Q: The binding site on this target stands out for one arginine, a positive charge on a surface where most other charges are negative. The target is a DUF4828 domain-containing protein from Liquorilactobacillus, and the binder is an antibody Fv with a heavy chain (HC) and a light chain (LC). Both are numbered sequentially along each chain.
Target sequence: MNISNRYIGKWNFKDDINGRVHILQITKTLNILIDNRELPGKIVHLDEKELLFLDTYGYHLRVDVSEDRPISLFDEADNQVYPVTRCENLGKTEVTKGK
Starting binder: VH: EVQLVESGGGLIQPGGSLRLSCVVSGFTVSSFRMSWIRQAPGKGLEWVSVIPTSGSTGYADSVKGRFTISRDSSQNTLYLQMNSLRAEDTAVYYCARVTRNSIAWGQGTLVTVSS VL: DIQMTQSPSPLSASVGDRVTITCQASQDLGTQVNWYQQKPGKAPKLLIHDADILEAGVPSRFSGSGSGTDFTFTISSLQPEDIATYYCQQQYGDKLTFGGGTKVEIK

In silico complex, binder last:
Amino acid sequence: MNISNRYIGKWNFKDDINGRVHILQITKTLNILIDNRELPGKIVHLDEKELLFLDTYGYHLRVDVSEDRPISLFDEADNQVYPVTRCENLGKTEVTKGK
Amino acid sequence: EVQLVESGGGLIQPGGSLRLSCVVSGFTVSSFRMSWIRQAPGKGLEWVSVIPTSGSTGYADSVKGRFTISRDSSQNTLYLQMNSLRAEDTAVYYCARVTRNSIAWGQGTLVTVSS
Amino acid sequence: DIQMTQSPSPLSASVGDRVTITCQASQDLGTQVNWYQQKPGKAPKLLIHDADILEAGVPSRFSGSGSGTDFTFTISSLQPEDIATYYCQQQYGDKLTFGGGTKVEIK
């Protein structure tokens, strides 16, 4: 089984301060997008339990896995851990167009 | 509210030392990348030093070996120890919190190095 | 180290003019360039991040564009309160780099 497959997809996470929903996208080539804007950087570690990404600003993003599924995102730039859930098909809520 | 307040600037002779302080509020100093940025009178902005969350410090070549950035989480304070000061170090020194998308600035403290 | 070359400096324009400031990077930055306004005696104020994202509360006459090595900052109709020095800025790893600044004056 390909280790990266558990990470590929679109994942919702919520900003606790503003209550806005954001989209983390991990592409098949393991590029990272936040709210449809690519975050330049490189994968520095990848296994069945975590994906660790270093952006060009020098901040880490870490996606943590439980039971072969991403469950949280640590964003060092915010110093925050966000629960993540896979985006539902088509993104149904109109009010989730926050930034 | 994020606030950064610098202090410790003043007039000093060449070869002297000063320690700048920056008290921050609205966030924990060790939780973000912190920098010092300076601006000589009538000149542009120049990055001086950084302490990232890891604590591994960086310096501009012009100050390397003379300046030391540090922080104290219990005091929520960033420091810049400036040794062997030169006339070209004369500037307003800004404390800065650096995030992916922006810099939050203090109001600055003036350091004048003159005989 | 990355170099940021900003032009023009200085710039004189009339109220109502379109003002254009450019910033050229020595390497590809994607869209990772910010624009700051600095008025005398004040700390810089962020106007635009990530090349073209306007900060909340910033008037819509300000805009940014560009990617790669060439970035542009525009004031569509210069107002008297826009007299300031403008800086482009980038971050790569631990280092910050600013353009040399463009002082905008009313002629």
């Amino acid at each position: 089984m390909n280790i990266s497959n558990r990470y590929i997809g679109k994942w919702n996470f919520k900003d606790d301060i503003n209550g806005r929903v954001h989209i983390l996208q991990i592409t098949k080539t393991l590029n990272i997008l936040i709210d449809n804007r690519e975050l330049p950087g490189k994968i520095v570690h990848l296994d069945e339990k975590e994906l660790l990404f270093l952006d060009t600003y020098g901040y880490h993003l870490r996606v943590d896995v439980s039971e072969d599924r991403p469950i949280s995102l640590f964003d060092e730039a915010d110093n925050q851990v966000y629960p993540v859930t896979r985006c539902e098909n088509l993104g149904k809520t109109e009010v989730t167009k926050g930034k | 509210e994020v606030q950064l307040v610098e202090s410790g600037g003043g007039l000093i002779q060449p070869g002297g030392s000063l320690r700048l302080s920056c008290v921050v509020s609205g966030f924990t100093v060790s939780s973000f990348r912190m920098s010092w940025i300076r601006q000589a009178p009538g000149k542009g902005l120049e990055w001086v030093s950084v302490i990232p969350t890891s604590g591994s410090t960086g310096y501009a070549d012009s100050v390397k070996g003379r300046f030391t950035i540090s922080r104290d989480s219990s005091q929520n304070t960033l420091y810049l120890q400036m040794n062997s000061l030169r006339a070209e170090d004369t500037a307003v020194y800004y404390c800065a919190r650096v995030t992916r998308n922006s810099i939050a600035w203090g109001q600055g403290t003036l350091v004048t190095v003159s005989s | 180290d990355i170099q940021m070359t900003q032009s023009p400096s200085p710039l004189s324009a009339s109220v109502g003019d379109r003002v254009t400031i450019t910033c050229q990077a020595s390497q590809d930055l994607g869209t990772q360039v910010n624009w700051y306004q600095q008025k005398p005696g004040k700390a810089p104020k962020l106007l635009i991040h990530d090349a073209d994202i306007l900060e909340a509360g910033v008037p819509s006459r300000f805009s940014g564009s560009g990617s790669g090595t060439d970035f542009t900052f525009t004031i569509s109709s210069l107002q008297p309160e826009d007299i300031a020095t403008y800086y482009c800025q980038q971050q790569y790893g631990d280092k910050l780099t600013f353009g040399g600044g463009t002082k905008v004056e009313i002629k």
What holds that arginine at the start?

A: It is R37, and two acids in CDR-L2, LC D50 and LC D52, form salt bridges with it. Across the site the charges swap: HC R100, in CDR-H3, bridges the target's D55 and D75 and packs on L39, Y57, Y59 and A77. All of this, the structures as well as the effects on binding, comes from computation and not from experiment.

Q: Take HC S31G + LC D94N. In CDR-H1, HC S31 hydrogen-bonds to the target's N79 and packs against it; in CDR-L3, LC D94 has no steady contact. What is predicted to happen to binding when the binder carries both replacements?

A: Binding probably improves, so this mutant becomes the best design so far. The contacts don't show why: HC G31 only grazes E76 and N79, LC N94 only brushes Y57, and LC Q91 loses a hydrogen bond to the backbone of Y57. Removing a negative charge near an acidic surface may help, but the two replacements came together.

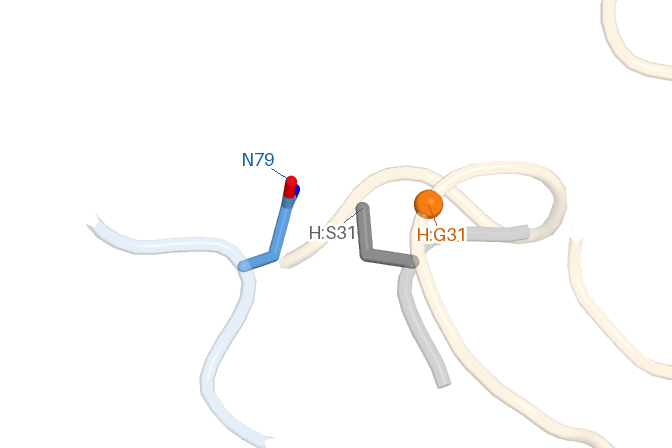
HC S31G beside the target's N79, with the old side chain in gray, the new one in orange and the target in blue. Each close-up shows one of several predicted models, with close polar atoms joined by dashes; the text counts only contacts that most of the models share.

Q: Next is HC T99L in CDR-H3, where T99 lightly touches the target's Y59 and A77. Compared with the best design so far, is this mutant predicted to bind better?

A: Yes, predicted binding improves, and L99 is carried forward. It touches the same two residues just as lightly, so the contacts explain little. Leucine's larger, greasier side chain may simply suit a spot beside a tyrosine and an alanine.

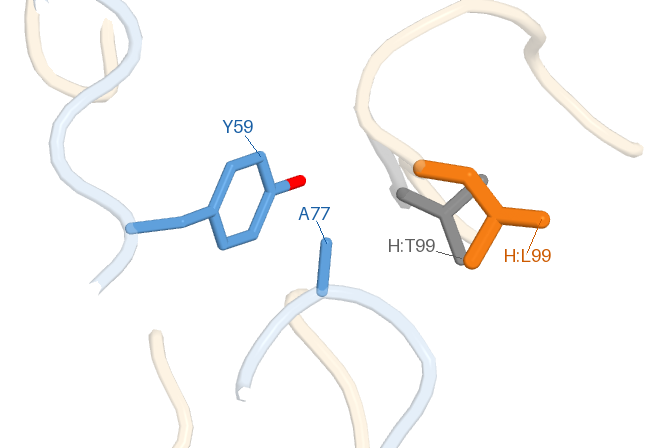
HC T99L beside the target's Y59 and A77.

Q: Could HC L99I + LC Y92R + LC G93S give the binder a tighter predicted hold? HC L99 grazes Y59 and A77, LC Y92 packs on T56, and LC G93 pairs backbone to backbone with T56.

A: No, a much looser hold is predicted, and the best design so far stands. The model finds no reliable placement for this mutant, so its new contacts can't be read. Swapping aromatic Y92 for a charged arginine is one possible cause, but nothing here separates the three replacements.

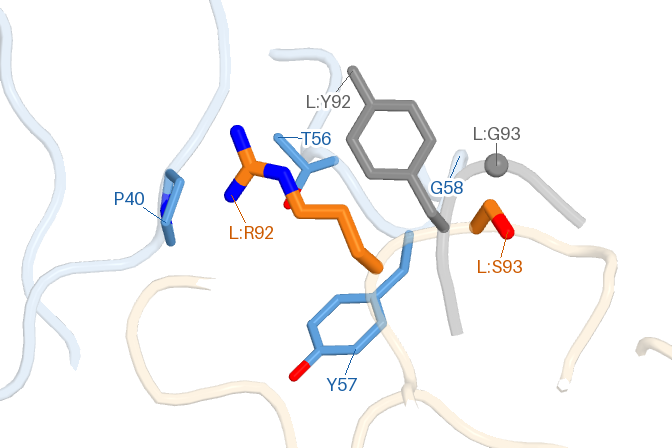
LC Y92R and LC G93S laid onto the earlier design's pose, near the target's P40, T56, Y57 and G58.

Q: I'm deciding whether to order HC G31S + HC L99T, which restores two starting residues. G31 grazes E76 and N79; L99 grazes Y59 and A77. Is it predicted to bind better or worse than the best design so far?

A: Worse; predicted binding drops, and G31 and L99 stay. S31 regains its hydrogen bond and packing on N79, while T99 grazes the same residues as before. The recovered contact evidently doesn't make up for what is lost, perhaps leucine's greasy bulk, though the pair isn't separated.

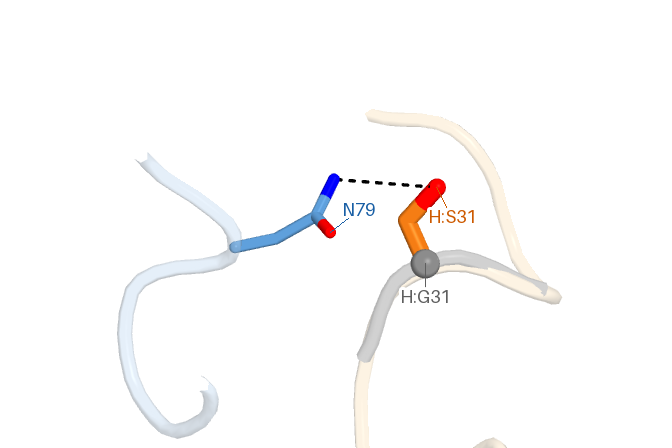
HC G31S beside the target's N79.

Q: What is the predicted effect of HC R33K + LC L29F? In CDR-H1, HC R33 hydrogen-bonds to the backbone of Y57 and G58 and packs on Y59. LC L29, in CDR-L1, has no steady contact.

A: Binding probably improves, and both replacements are carried forward. K33 keeps its hydrogen bond to the Y57 backbone and its packing on Y59, but gives up G58. LC F29 still touches nothing steadily. Nearby, the HC L99 backbone now hydrogen-bonds to Y59, and LC Q91 hydrogen-bonds to Y59 and packs on it. Lysine keeps the positive charge with a slimmer end, which may let these neighbors settle closer.

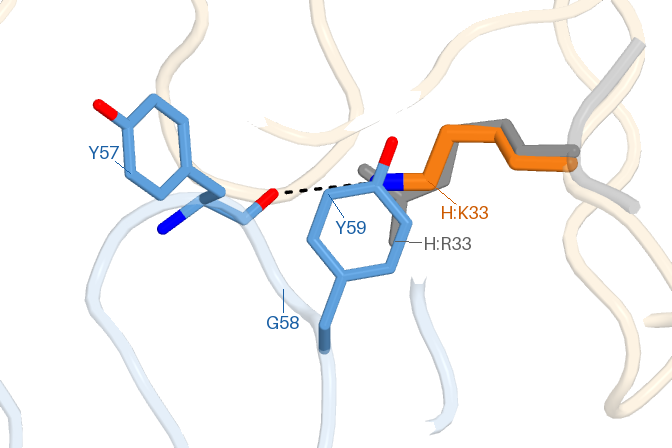
HC R33K beside the target's Y57, G58 and Y59.

Q: Now a single replacement, LC G93D. G93 pairs backbone to backbone with T56 and Y57. Against the best design so far, is binding predicted to improve?

A: No, it is predicted to be on a par, so G93 stays for now. D93 keeps both backbone pairings, and LC Q32 gains a hydrogen bond to Y57. The level result fits a position that works through its backbone, which a new side chain can leave in place.

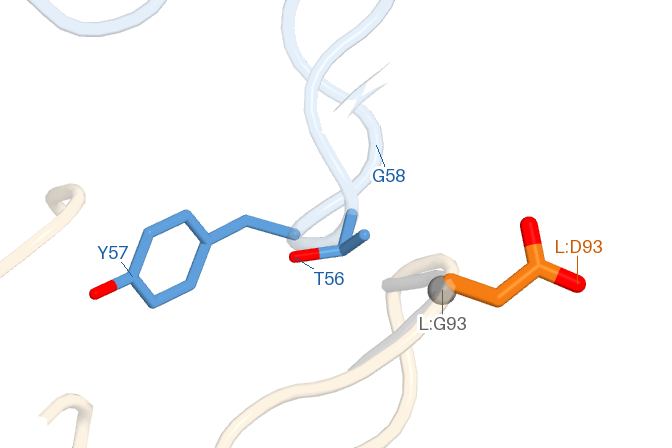
LC G93D beside the target's T56, Y57 and G58.

Q: Could LC Q32R + LC V33P + LC G93D give a tighter predicted hold? In CDR-L1, Q32 packs on P40 and Y57 and hydrogen-bonds to T56, while V33 has no steady contact. G93 pairs with T56 and Y57 through its backbone.

A: Yes, a tighter hold is predicted, and all three are carried forward. The contacts don't explain it: R32 loses Q32's contacts and sits near R37, a like charge, P33 touches nothing steadily, and D93 pairs only with T56. Since G93D alone came out level, the gain probably needs Q32R, V33P or the combination.

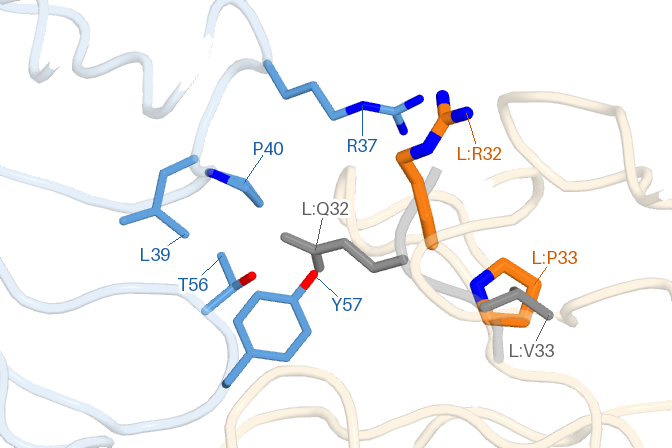
LC Q32R and LC V33P near the target's R37, L39, P40, T56 and Y57.

Q: Should I order HC G31N + HC F32V + LC Y92I? HC G31 grazes E76 and N79, HC F32 packs on D78 and N79, and LC Y92 packs on T56. Is this mutant predicted to be better or worse?

A: Worse; predicted binding drops, and the best design so far is unchanged. N31 packs on N79 and I92 still packs on T56, but V32 has no steady contact. Valine is probably too small to replace the phenylalanine ring, though the other two replacements may contribute.

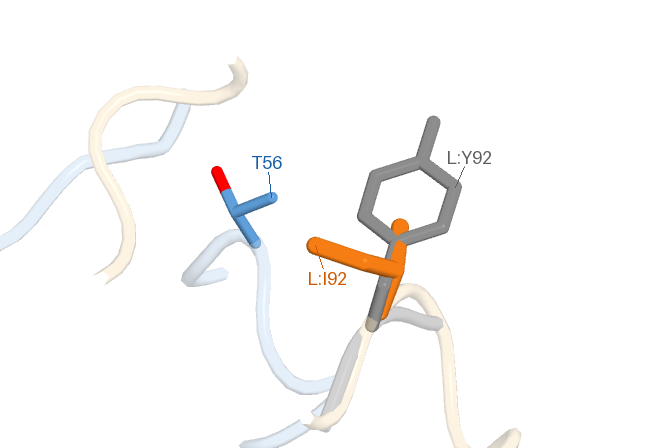
LC Y92I beside the target's T56.

Q: What is predicted for HC F32Y + LC R32K? HC F32 packs on D78 and N79; LC R32 sits near R37 with the same charge.

A: Binding probably stays level, so neither is carried forward. HC Y32 keeps the packing and adds a hydrogen bond to the backbone of D78, while LC K32 is still a like charge near R37. Each replacement preserves the main character of the old residue, an aromatic ring in one case and a positive charge in the other.

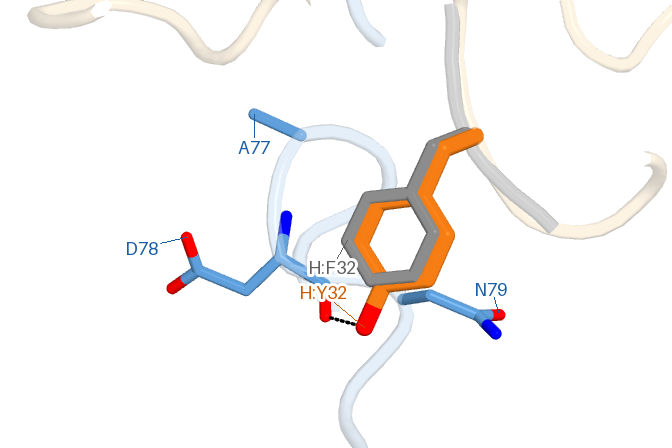
HC F32Y beside the target's A77, D78 and N79.

Q: Compare LC I53D + LC Q91V with the best design so far. I53, in CDR-L2, packs on R37. Q91, in CDR-L3, packs on Y57 and Y59 and hydrogen-bonds to Y59. Is binding predicted to improve?

A: No, it is predicted to decline sharply, and both replacements are dropped. D53 only grazes R37 despite its opposite charge. V91 still packs on Y57 but loses Y59 altogether. Valine's side chain can't hydrogen-bond, a likely part of the loss, though the two changes can't be told apart.

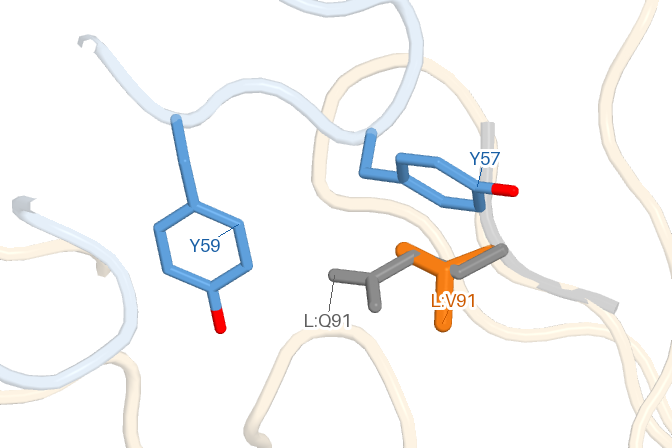
LC Q91V beside the target's Y57 and Y59.

Q: Could HC K33M + LC D50E + LC N94Y tighten the predicted hold? HC K33 hydrogen-bonds to the Y57 backbone and packs on Y59. LC D50 has a salt bridge and a backbone hydrogen bond to R37, and LC N94 pairs with Y57 through its backbone.

A: No, a looser hold is predicted, and the best design so far remains. M33 still packs on Y59 but loses the hydrogen bond, as its side chain has no charge or polar group to offer. E50 and Y94 keep the listed contacts of the residues they replace. LC R32 and LC Q91 gain hydrogen bonds to Y57, while HC L99 loses its own to Y59. K33M is the likeliest culprit, but it wasn't tested alone.

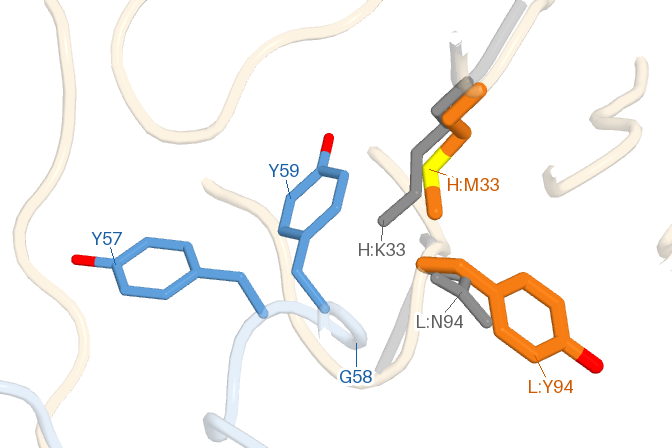
HC K33M and LC N94Y near the target's Y57, G58 and Y59.

Q: I might order HC G31D + HC L99T + LC N94Y. HC G31 grazes E76 and N79, the HC L99 backbone hydrogen-bonds to Y59, and the LC N94 backbone pairs with Y57. Better or worse, by prediction?

A: Worse; predicted binding drops, and none of the three is kept. D31 hydrogen-bonds to N79 and packs on it, and T99 keeps its backbone bond and packs on A77, but Y94 only grazes Y57. LC R32 gains a backbone hydrogen bond to Y57. One plausible cost is D31's negative charge close to the target's E76 and D78.

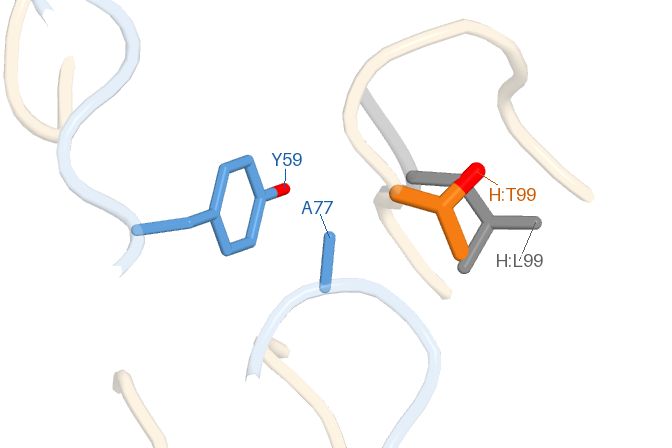
HC L99T beside the target's Y59 and A77.

Q: What is predicted when LC I53T is made alone? I53 packs on R37.

A: Binding probably stays level, so I53 remains. T53 only grazes R37, but LC R32 and LC D50 now pack on it, which may make up the difference.

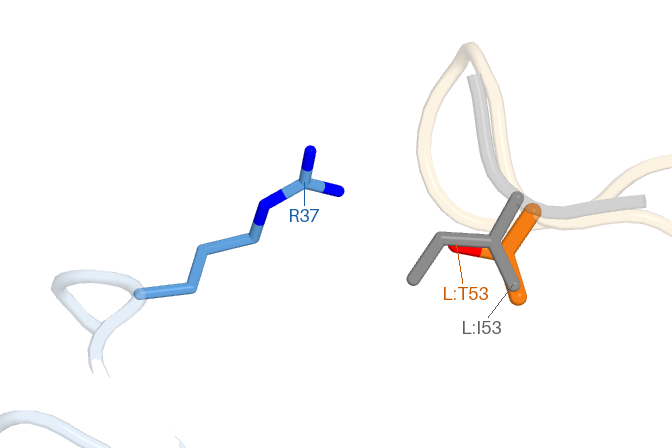
LC I53T beside the target's R37.

Q: Against the best design so far, does HC G31S + HC K33G + LC Q91W improve predicted binding? HC G31 grazes E76 and N79; HC K33 hydrogen-bonds to the Y57 backbone and packs on Y59; LC Q91 packs on Y57 and Y59 and hydrogen-bonds to Y59.

A: No, a large decline is predicted, and all three are dropped. S31 merely grazes D78 and N79, and G33 has no steady contact. W91 packs on both tyrosines without the hydrogen bond. Elsewhere, HC T53 loses its hydrogen bond to E76, HC L99 its backbone bond to Y59, and HC R100 its packing on Y59. Glycine has no side chain to do K33's work, a likely contributor.

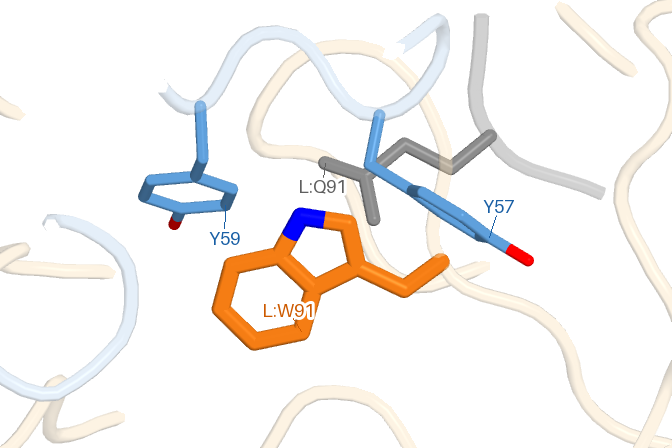
LC Q91W beside the target's Y57 and Y59.

Q: Could HC R100L + LC D50Y give a tighter predicted hold? R100 bridges D55 and D75 and packs on L39, Y57, Y59 and A77; D50 has a salt bridge and a backbone hydrogen bond to R37.

A: No, a far looser hold is predicted, and the best design so far stands. The model can't place this mutant reliably, so no new contacts can be described. Both replacements remove a charge that was paired with an opposite one on the target, which probably matters, but their shares are unknown.

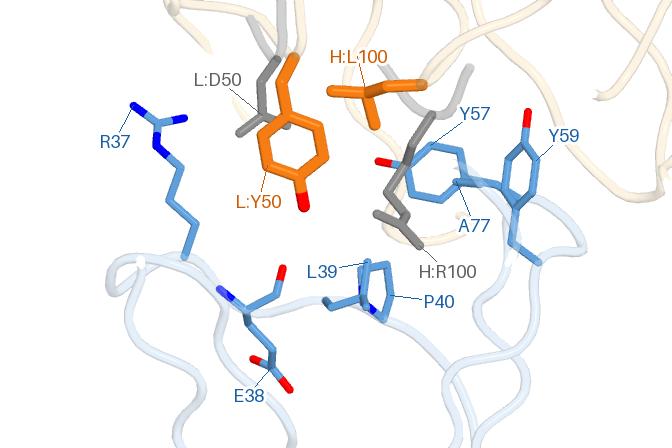
HC R100L and LC D50Y laid onto the earlier design's pose, near the target's R37, E38, L39, P40, Y57, Y59 and A77.

Q: Should I order HC F32T + HC K33R + LC T31S? HC F32 packs on D78 and N79, HC K33 hydrogen-bonds to the Y57 backbone and packs on Y59, and LC T31 packs on Y57. Is it predicted to be better or worse?

A: Worse; predicted binding drops, and nothing is carried forward. HC R33 hydrogen-bonds to the backbone of Y57 and G58 and packs on G58 and Y59, and LC S31 adds a hydrogen bond to T56 while still packing on Y57. But HC T32 has no steady contact, and LC Q91 loses its hydrogen bond to Y59. Losing the phenylalanine ring is a likely cause, though not an isolated one.

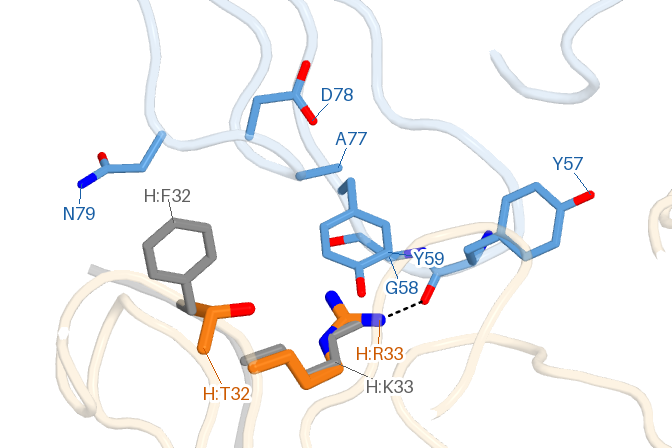
HC K33R and HC F32T near the target's Y57, G58, Y59, A77, D78 and N79.

Q: Which design is the overall best?

A: The mutant that brought in LC Q32R + LC V33P + LC G93D. It also carries HC S31G, HC R33K, HC T99L, LC L29F and LC D94N, and it is predicted to bind far better than the start.
Final binder: VH: EVQLVESGGGLIQPGGSLRLSCVVSGFTVSGFKMSWIRQAPGKGLEWVSVIPTSGSTGYADSVKGRFTISRDSSQNTLYLQMNSLRAEDTAVYYCARVLRNSIAWGQGTLVTVSS VL: DIQMTQSPSPLSASVGDRVTITCQASQDFGTRPNWYQQKPGKAPKLLIHDADILEAGVPSRFSGSGSGTDFTFTISSLQPEDIATYYCQQQYDNKLTFGGGTKVEIK

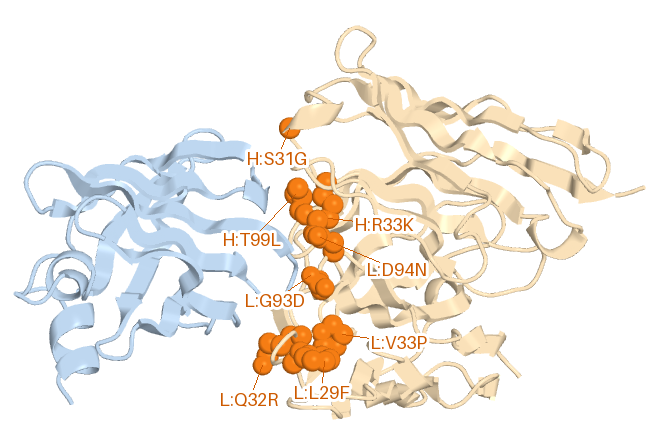
The whole final complex, with the target in pale blue, the binder in pale orange and the side chains that differ from the start as orange spheres.

Q: So what does this target want from a binder?

A: The predictions favor matching its charges. Keep an acid at LC 50 for R37, beside LC D52, and a positive charge at HC 100 for D55 and D75; losing both together went very badly. Around Y57 and Y59, they favor lysine at HC 33, which can hydrogen-bond and pack at once, and glutamine at LC 91. Valine and tryptophan at LC 91 both appeared in much weaker mutants, always with other changes.

At HC 32, an aromatic ring is favored against D78 and N79: tyrosine held level, while valine and threonine came with losses. Leucine is favored at HC 99, where it won alone over threonine. Glycine at HC 31 looks preferable to serine, asparagine or aspartate, although none of those was tested alone, and extra contact with N79 never coincided with a gain.

Some positions are forgiving. LC 53 tolerates threonine, and LC 93 takes aspartate while still pairing through its backbone. The benefit around LC 32 and 33 remains unexplained. The main things to avoid are giving up a paired charge, shrinking HC 32 or HC 33, and judging a replacement by its contact gains alone.